The chemical problem on this DnaA-like protein from Pedobacter is a helical surface where leucines, isoleucines and aromatic rings lie among acidic side chains and lysines. A binder has to cover the nonpolar parts without leaving the neighbouring charges deprived of both water and a partner.

The target sequence, possibly one domain of the protein: MKPVHIMEMVAEVCGVTTADMQGASRLPDILFAKYITVMILTEDQTADSEIIALFPKHNRIGILYHCRDAFNDLILYNRLFKNWYLESIKRLGDD

The starting 83-residue minibinder: SEEEEAAEAGGLSAKEFADAIEDVRKKLKKYKEAKKKSPEEGKEARKELKDALFDFADQLGGDLEQWKAFRKLVFEVLRELRQ

Backbone model:
């Protein structure tokens, strides 16, 4: 699955739009979708340059480091975030 | 003890975690063999593998190293499922 399609799928799981994810919103659901997308792409061995290309209006450090750090914190303690990550992974394992 | 802390936090002891990893890896091996035999056997083994993986995921708690190891296993499984 191409990186942009992974982002679209995660947006659907989280109930947000890719436009909102690529914008400046700080709403929790949009942030969660961004963190999950960046981490899935990282784990699927997507090059850092391809990841930042999905977020052309965002700071490179924010996309590559903050999202990964936020993921590692939220996955331990936030049940909604955990459930959205696992649903996203489940959909990746579907055709 | 680490086992008591993991259980109280809704997580897994080190032994329970290792056993769950081994269970998923055994089902992954079974899937790789079954899909060579027939589409039907592959489909059954695929479901068993996915069920085991997500049942394992539901037991994980607040242990960062367990999550990191789990996610590595997830992506090994996903790469095989996507072939």
């Amino acid at each position: 699955m191409k990186p942009v399609h992974i982002m679209e799928m995660v947006a659907e799981v989280c109930g947000v739009t890719t436009a909102d994810m690529q914008g400046a919103s700080r709403l929790p659901d949009i942030l969660f979708a961004k963190y999950i997308t960046v981490m899935i792409l990282t784990e699927d061995q997507t090059a850092d340059s391809e990841i930042i290309a999905l977020f052309p209006k965002h700071n490179r450090i924010g996309i590559l480091y903050h999202c990964r750090d936020a993921f590692n914190d939220l996955i331990l303690y936030n049940r909604l975030f955990k459930n959205w990550y696992l649903e996203s992974i489940k959909r990746l394992g579907d055709d | 003890s680490e086992e008591e802390e993991a259980a109280e936090a809704g997580g897994l002891s080190a032994k329970e975690f290792a056993d769950a990893i081994e269970d998923v890896r055994k089902k992954l091996k079974k899937y790789k063999e079954a899909k060579k035999k027939s589409p039907e056997e592959g489909k059954e083994a695929r479901k068993e593998l996915k069920d085991a993986l997500f049942d394992f995921a539901d037991q994980l708690g607040g242990d960062l190293e367990q999550w990191k190891a789990f996610r590595k296993l997830v992506f090994e499984v996903l790469r095989e499922l996507r072939q």

All structures and binding effects here were computed from modelled interfaces, not measured. Each design was made from the best one so far, the parent sequence, and edits always refer to the binder.

## Design 1

R46Y+A57P+R71K+L81V replaced R46, hydrogen-bonded to target G93's backbone; A57, against target K82 and L86; R71, paired with target E43; and peripheral L81. Against the parent sequence, predicted binding was worse. K71 kept the salt bridge but lost arginine's hydrogen bond to target N72, and P57 and L60 lacked the earlier backbone bonds to target K82. Proline may have distorted helix 3.

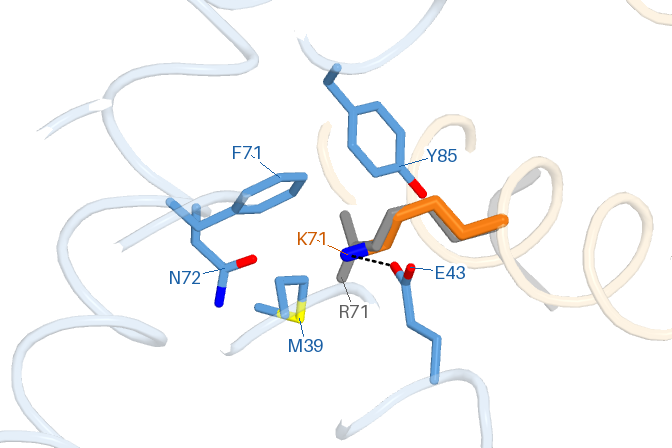
R71K near target E43, N72 and Y85, with the old side chain gray, the new orange and target residues blue. These views use one predicted model apiece and draw its polar contacts as dashes; only those that persist from model to model count as bonds in the text.

## Design 2

R46N+A57S+L78W+L81K revisited three of those positions and added L78, which rested on target I89 and L92. If introduced together, these edits were expected to weaken binding. W78 and K81 found hydrogen bonds to the target backbone, while positions 46 and 57 lost theirs, apparently an unfavorable exchange.

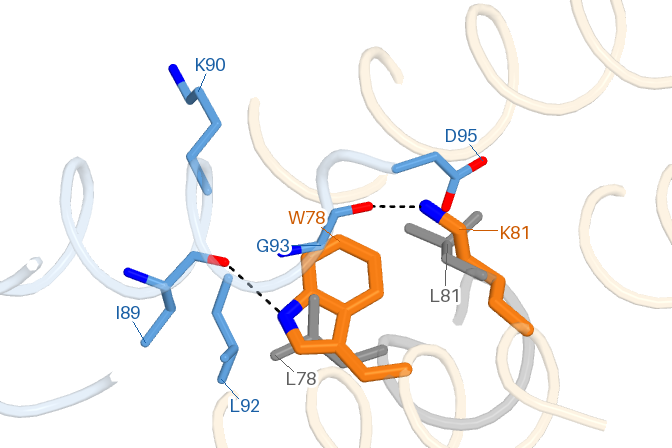
L78W+L81K beside target I89, L92 and G93.

## Design 3

K50M removed a salt bridge to target D94. Where this edit was made, modelled affinity was about preserved, and the parent sequence was retained. Methionine found no stable contact, suggesting that the bridge contributed little net benefit.

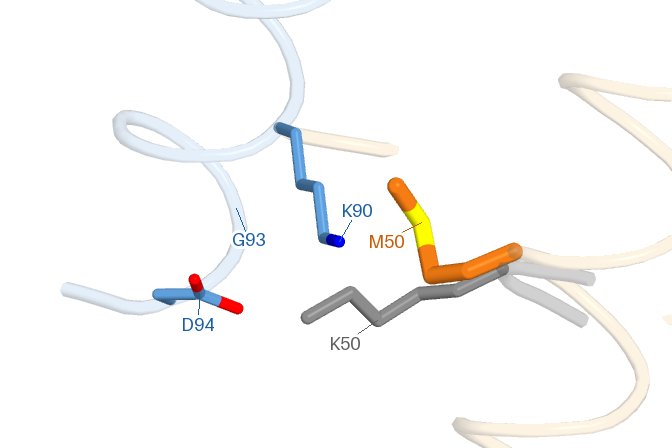
K50M near target K90, G93 and D94.

## Design 4

L60A+F75Y+L78F+R79Q altered L60, backbone-bonded to target K82; F75, spanning target I40, E43, D44, I89 and L92; neighbouring L78; and peripheral R79. The computed call was binding sharply down. No reliable pose emerged, though larger side chains at both 75 and 78 could have crowded their shared patch.

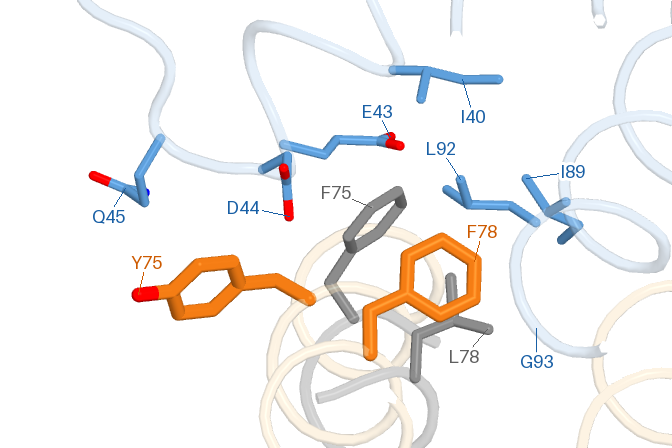
F75Y+L78F among target I40, E43, D44, I89 and L92.

## Design 5

L60G+R71W+R79N+R82M changed the loop leucine and three arginines, including R71 and R82, the partners of target E43 and D44. Relative to the parent sequence, the prediction was far worse. The binder could not be placed with confidence, plausibly because so much positive charge had gone from opposite an acidic patch.

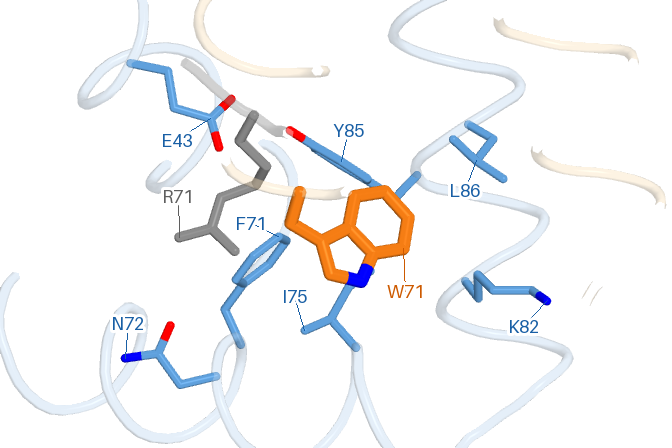
R71W near target E43, F71 and Y85.

## Design 6

D58L+L60F+D63E+R82Q replaced two residues backbone-bonded to target K82, an aspartate grazing target L76, and the partner of target D44. With these edits introduced, binding was predicted to weaken greatly. Position 58 lost its bond and 82 its salt bridge, while binder F54 came off target L86. Any of these losses could have contributed.

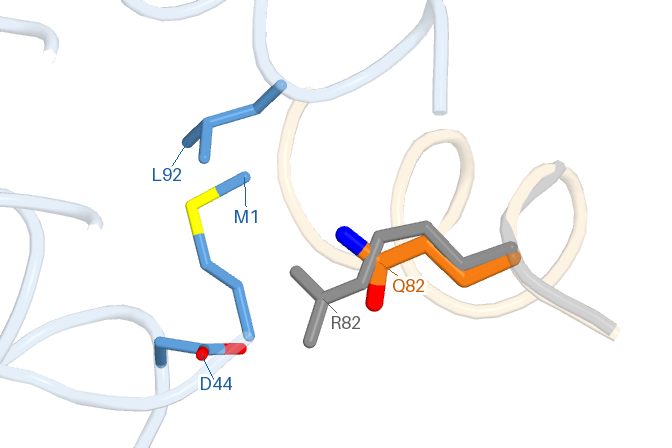
R82Q near target M1, D44 and L92.

## Design 7

E8A+R46K+F54L+D63N changed F54, which lay across target L86, I89 and K90, along with noncontacting E8, R46 at target G93 and marginal D63. Where these edits were made, predicted affinity fell steeply. K46 kept its hydrogen bond, but L54 only brushed the target. Losing the ring's broad surface was the likeliest cause, although no design isolated it.

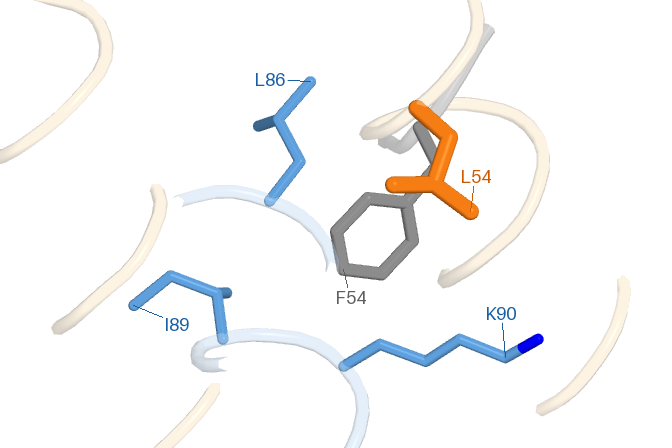
F54L facing target L86, I89 and K90.

## Design 8

F54I+W67V+R79L+R82N removed that ring again, two arginines near the target's acidic patch, and W67, which nestled against target I75, L76, K82 and Y85. The call on predicted binding was far down. There was no trustworthy pose; smaller, beta-branched residues probably could not fill the space of two aromatics.

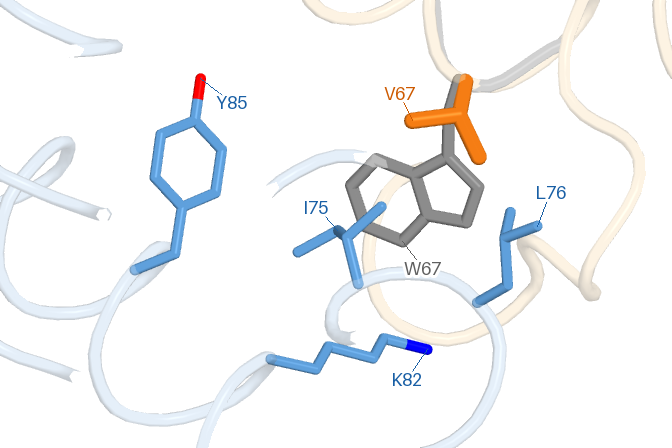
W67V laid onto the earlier design's pose, with target I75, L76, K82 and Y85.

## Design 9

K50N again replaced the lysine paired with target D94. Compared with the parent sequence, modelled binding was far worse. N50 scarcely reached that aspartate, but since methionine had been tolerated, the missing bridge was an insufficient explanation. Asparagine's shortness and poor helix propensity may have mattered more.

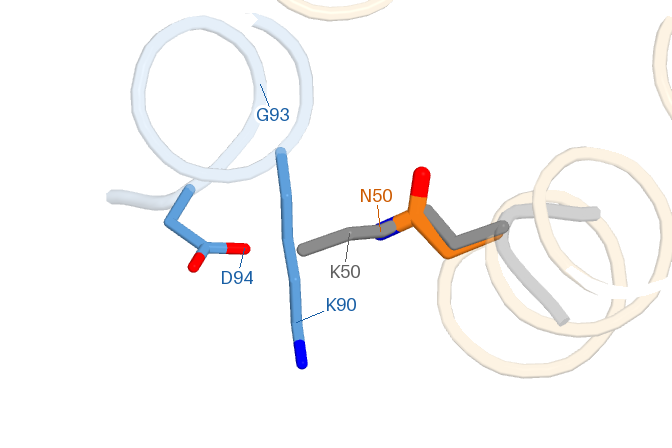
K50N near target K90, G93 and D94.

## Design 10

D63W+W67D+R71Q+F75G changed marginal D63 and the helix 4 residues covering target I75, Y85, E43 and I40. If made together, these edits were expected to weaken binding severely. The binder had no dependable placement, presumably because much of its nonpolar face and a salt bridge partner had disappeared at once.

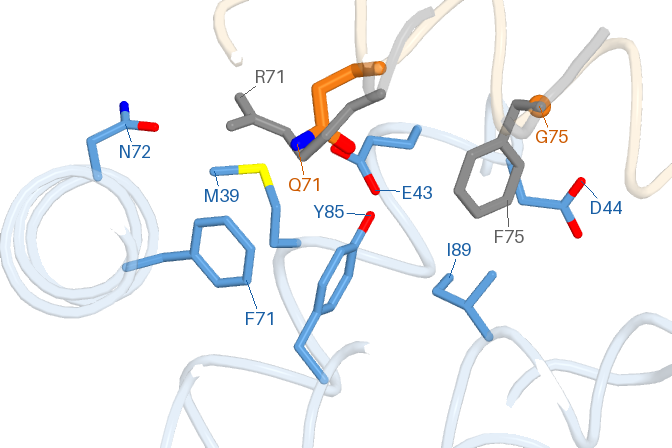
R71Q+F75G laid onto the earlier design's pose, with target E43, D44, Y85 and I89.

## Design 11

R46N+G61Q+L64Q+R82N replaced the arginines at target G93 and D44, a glycine skimming target L76, and L64, which lay on target N72 and L76. With these in place, computed affinity dropped a long way. Both arginine interactions vanished, and Q64 no longer packed against target N72. The damage may have been spread across the interface.

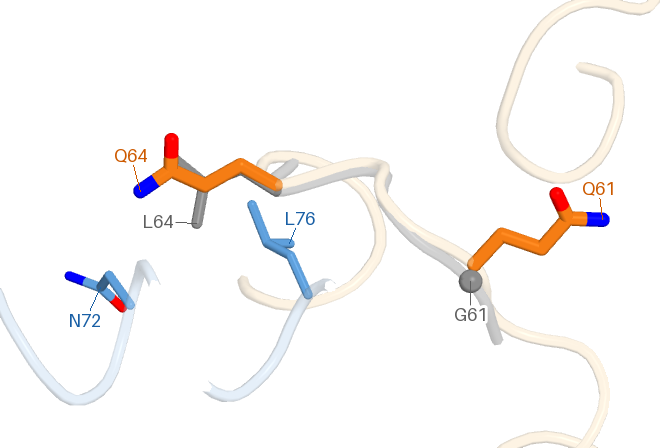
L64Q+G61Q beside target N72 and L76.

## Design 12

A57G trimmed the alanine that touched target L86 and made a backbone bond to target K82. The computed call was binding up, and this became the parent sequence. Glycine hardly met the target, but binder W67 and F70 now packed against target L86, while F54 and L78 left target I89. Removing the methyl perhaps let the helices settle differently, outweighing glycine's usual cost in a helix.

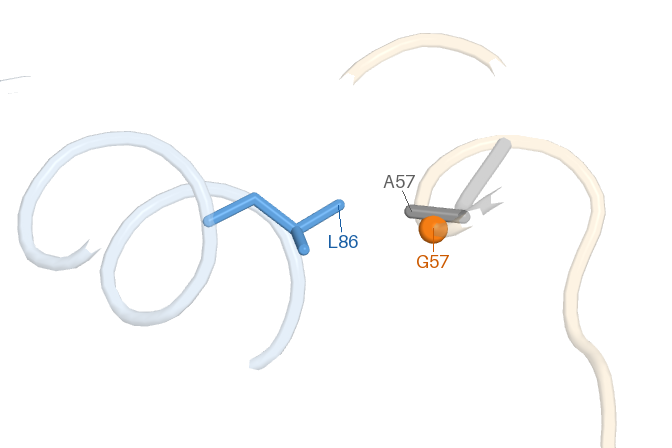
A57G beside target L86.

## Design 13

R46Q+V74I+F75Y+L78Q changed the arginine at target G93 and the nonpolar cluster over target I40, I89 and L92. Against the new parent sequence, predicted binding was far worse. Y75 left phenylalanine's contacts to hydrogen-bond with target Q45, Q46 lost its bond, and Q78 put an amide against target L92. The cluster had probably become too polar.

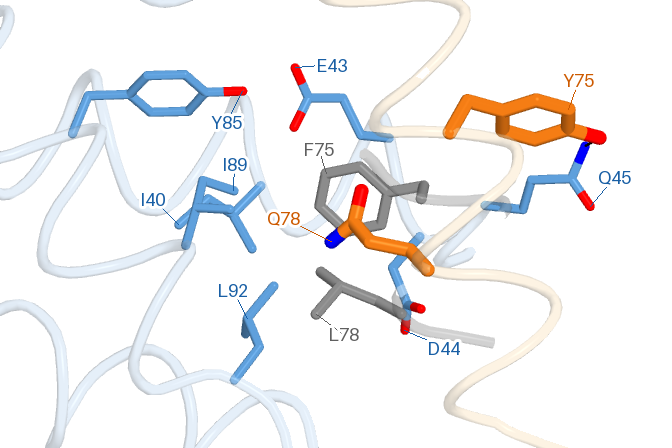
F75Y+L78Q near target I40, Q45, I89 and L92.

## Design 14

G62R replaced a loop glycine that only grazed target L76. If introduced alone, it was predicted to leave binding about the same, and it was not kept. R62 lay against target Y77, a contact that perhaps only repaid the cost of ordering a long side chain.

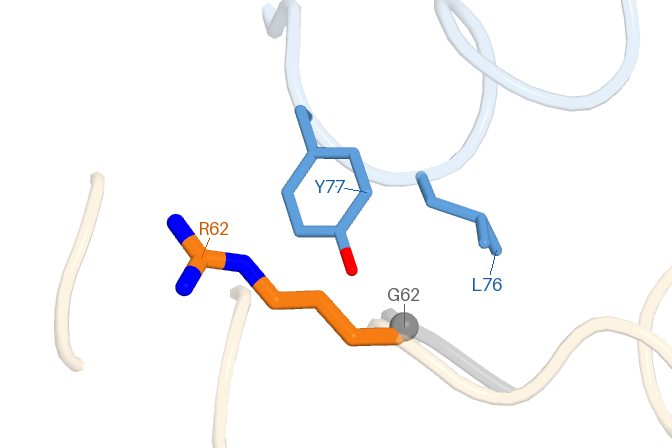
G62R beside target L76 and Y77.

## Design 15

K50Q+F70W+L78A+R82Q replaced the partners of target D94 and D44, plus F70 on target L86 and L78 on target L92. Where these edits were combined, modelled affinity fell sharply. Without a credible pose, lost charge, lost packing and crowding by tryptophan could not be told apart.

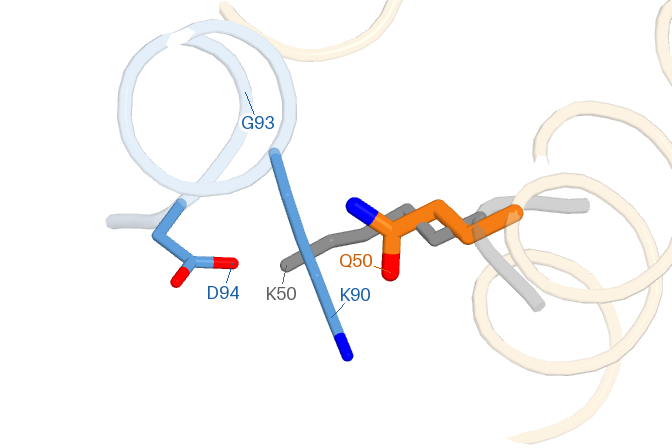
K50Q near target K90, G93 and D94.

## Design 16

K29E+R46K+K50M+G62R changed noncontacting K29, R46 and K50 at target G93 and D94, and the glycine near target L76. The call on predicted binding was up, and all four edits entered the parent sequence. M50 now packed against target I89 and G93, K46 kept the backbone bond, and R62 met target Y77. K50M and G62R had each been neutral alone, but K50M had been tried before A57G, which may have helped methionine reach the surface. No single edit could be credited.

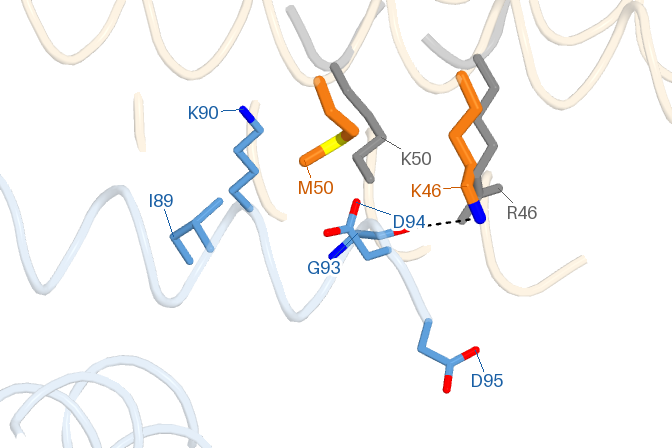
K50M+R46K near target I89, G93 and D94.

## Design 17

D58S+V74A+F75M+R82K altered D58, backbone-bonded to target K82; V74, on target I89; F75, over the patch around target I40; and R82, paired with target D44. Against the parent sequence, computed binding was better, and these edits were carried forward. S58 and A74 kept their predecessors' contacts, and M75 still covered target I40, E43 and D44. Binder K82 switched to target D95, also touching target M1 and bonding to the backbone of target L92. Slimmer side chains may have seated helix 4 more closely, since binder F70 gained target Y85 and R71 gained target M39.

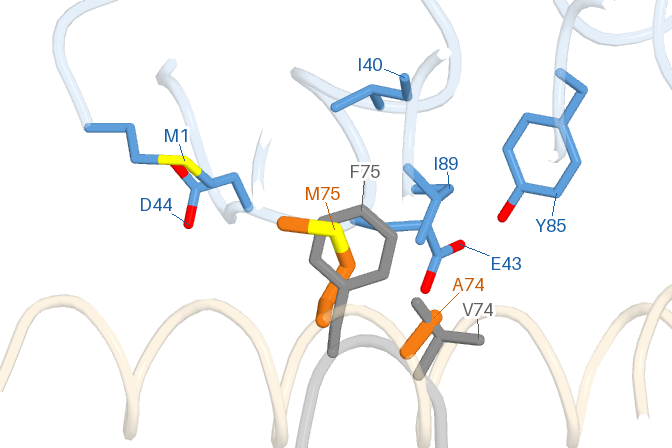
F75M+V74A among target I40, E43, D44 and I89.

## Design 18

L53Q+D63Y+R79K+K82R changed two residues skimming target I89 and L76; R79, now bonded to target E43's backbone; and the lysine paired with target D95. Once these were introduced, binding was expected to weaken, and the parent sequence stood. R82 returned to target D44, K79 lost the backbone bond, and binder M50 and A74 came off target I89. Either the polar rearrangement or the lost packing could have been responsible.

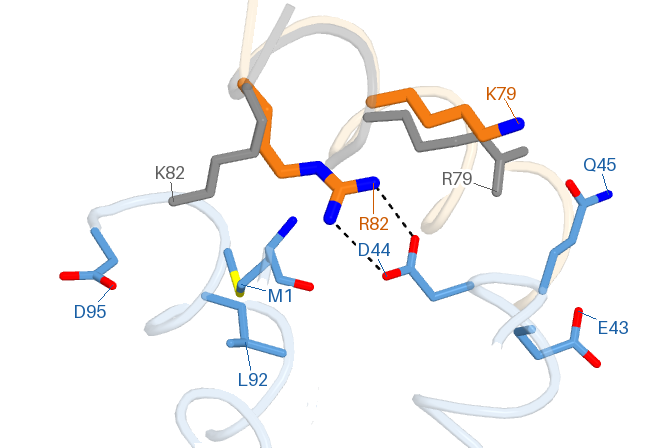
K82R+R79K near target E43, D44, L92 and D95.

## The resulting binder

Design 17 was the best overall, with a confidently modelled interface and far better predicted binding than the start. It carried K29E+R46K+K50M+A57G+D58S+G62R+V74A+F75M+R82K.

Its sequence: SEEEEAAEAGGLSAKEFADAIEDVRKKLEKYKEAKKKSPEEGKEAKKELMDALFDFGSQLGRDLEQWKAFRKLAMEVLRELKQ

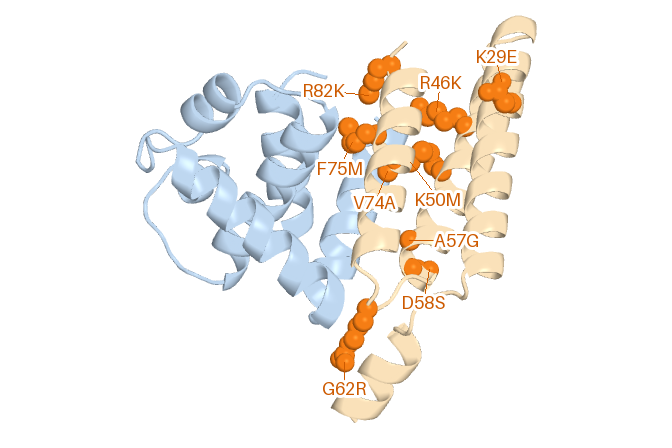
The whole final complex, target pale blue and binder pale orange, with side chains that differ from the start as orange spheres.

The predictions favored a nonpolar centre, with binder aromatics F54, W67 and F70 around target L86, methionine or phenylalanine at 75 over target I40, and leucine at 78 on target L92. Small residues suited the spaces alongside: glycine at 57 was the only edit to help in isolation, while alanine at 74 arrived in a group.

Around that centre they favored long, positive binder side chains: R71 for target E43, lysine or arginine at 46 for the backbone of target G93, and at 82 a lysine for target D95 or an arginine for target D44. Position 50 appeared to need length and helix compatibility more than charge.

The clearest thing to avoid was asparagine at 50. With less certainty, because the edits came in groups, the predictions also disfavored shrinking the aromatics at 54 and 67, placing tyrosine at 75, replacing L78, and removing the positive charge at 71 or 82.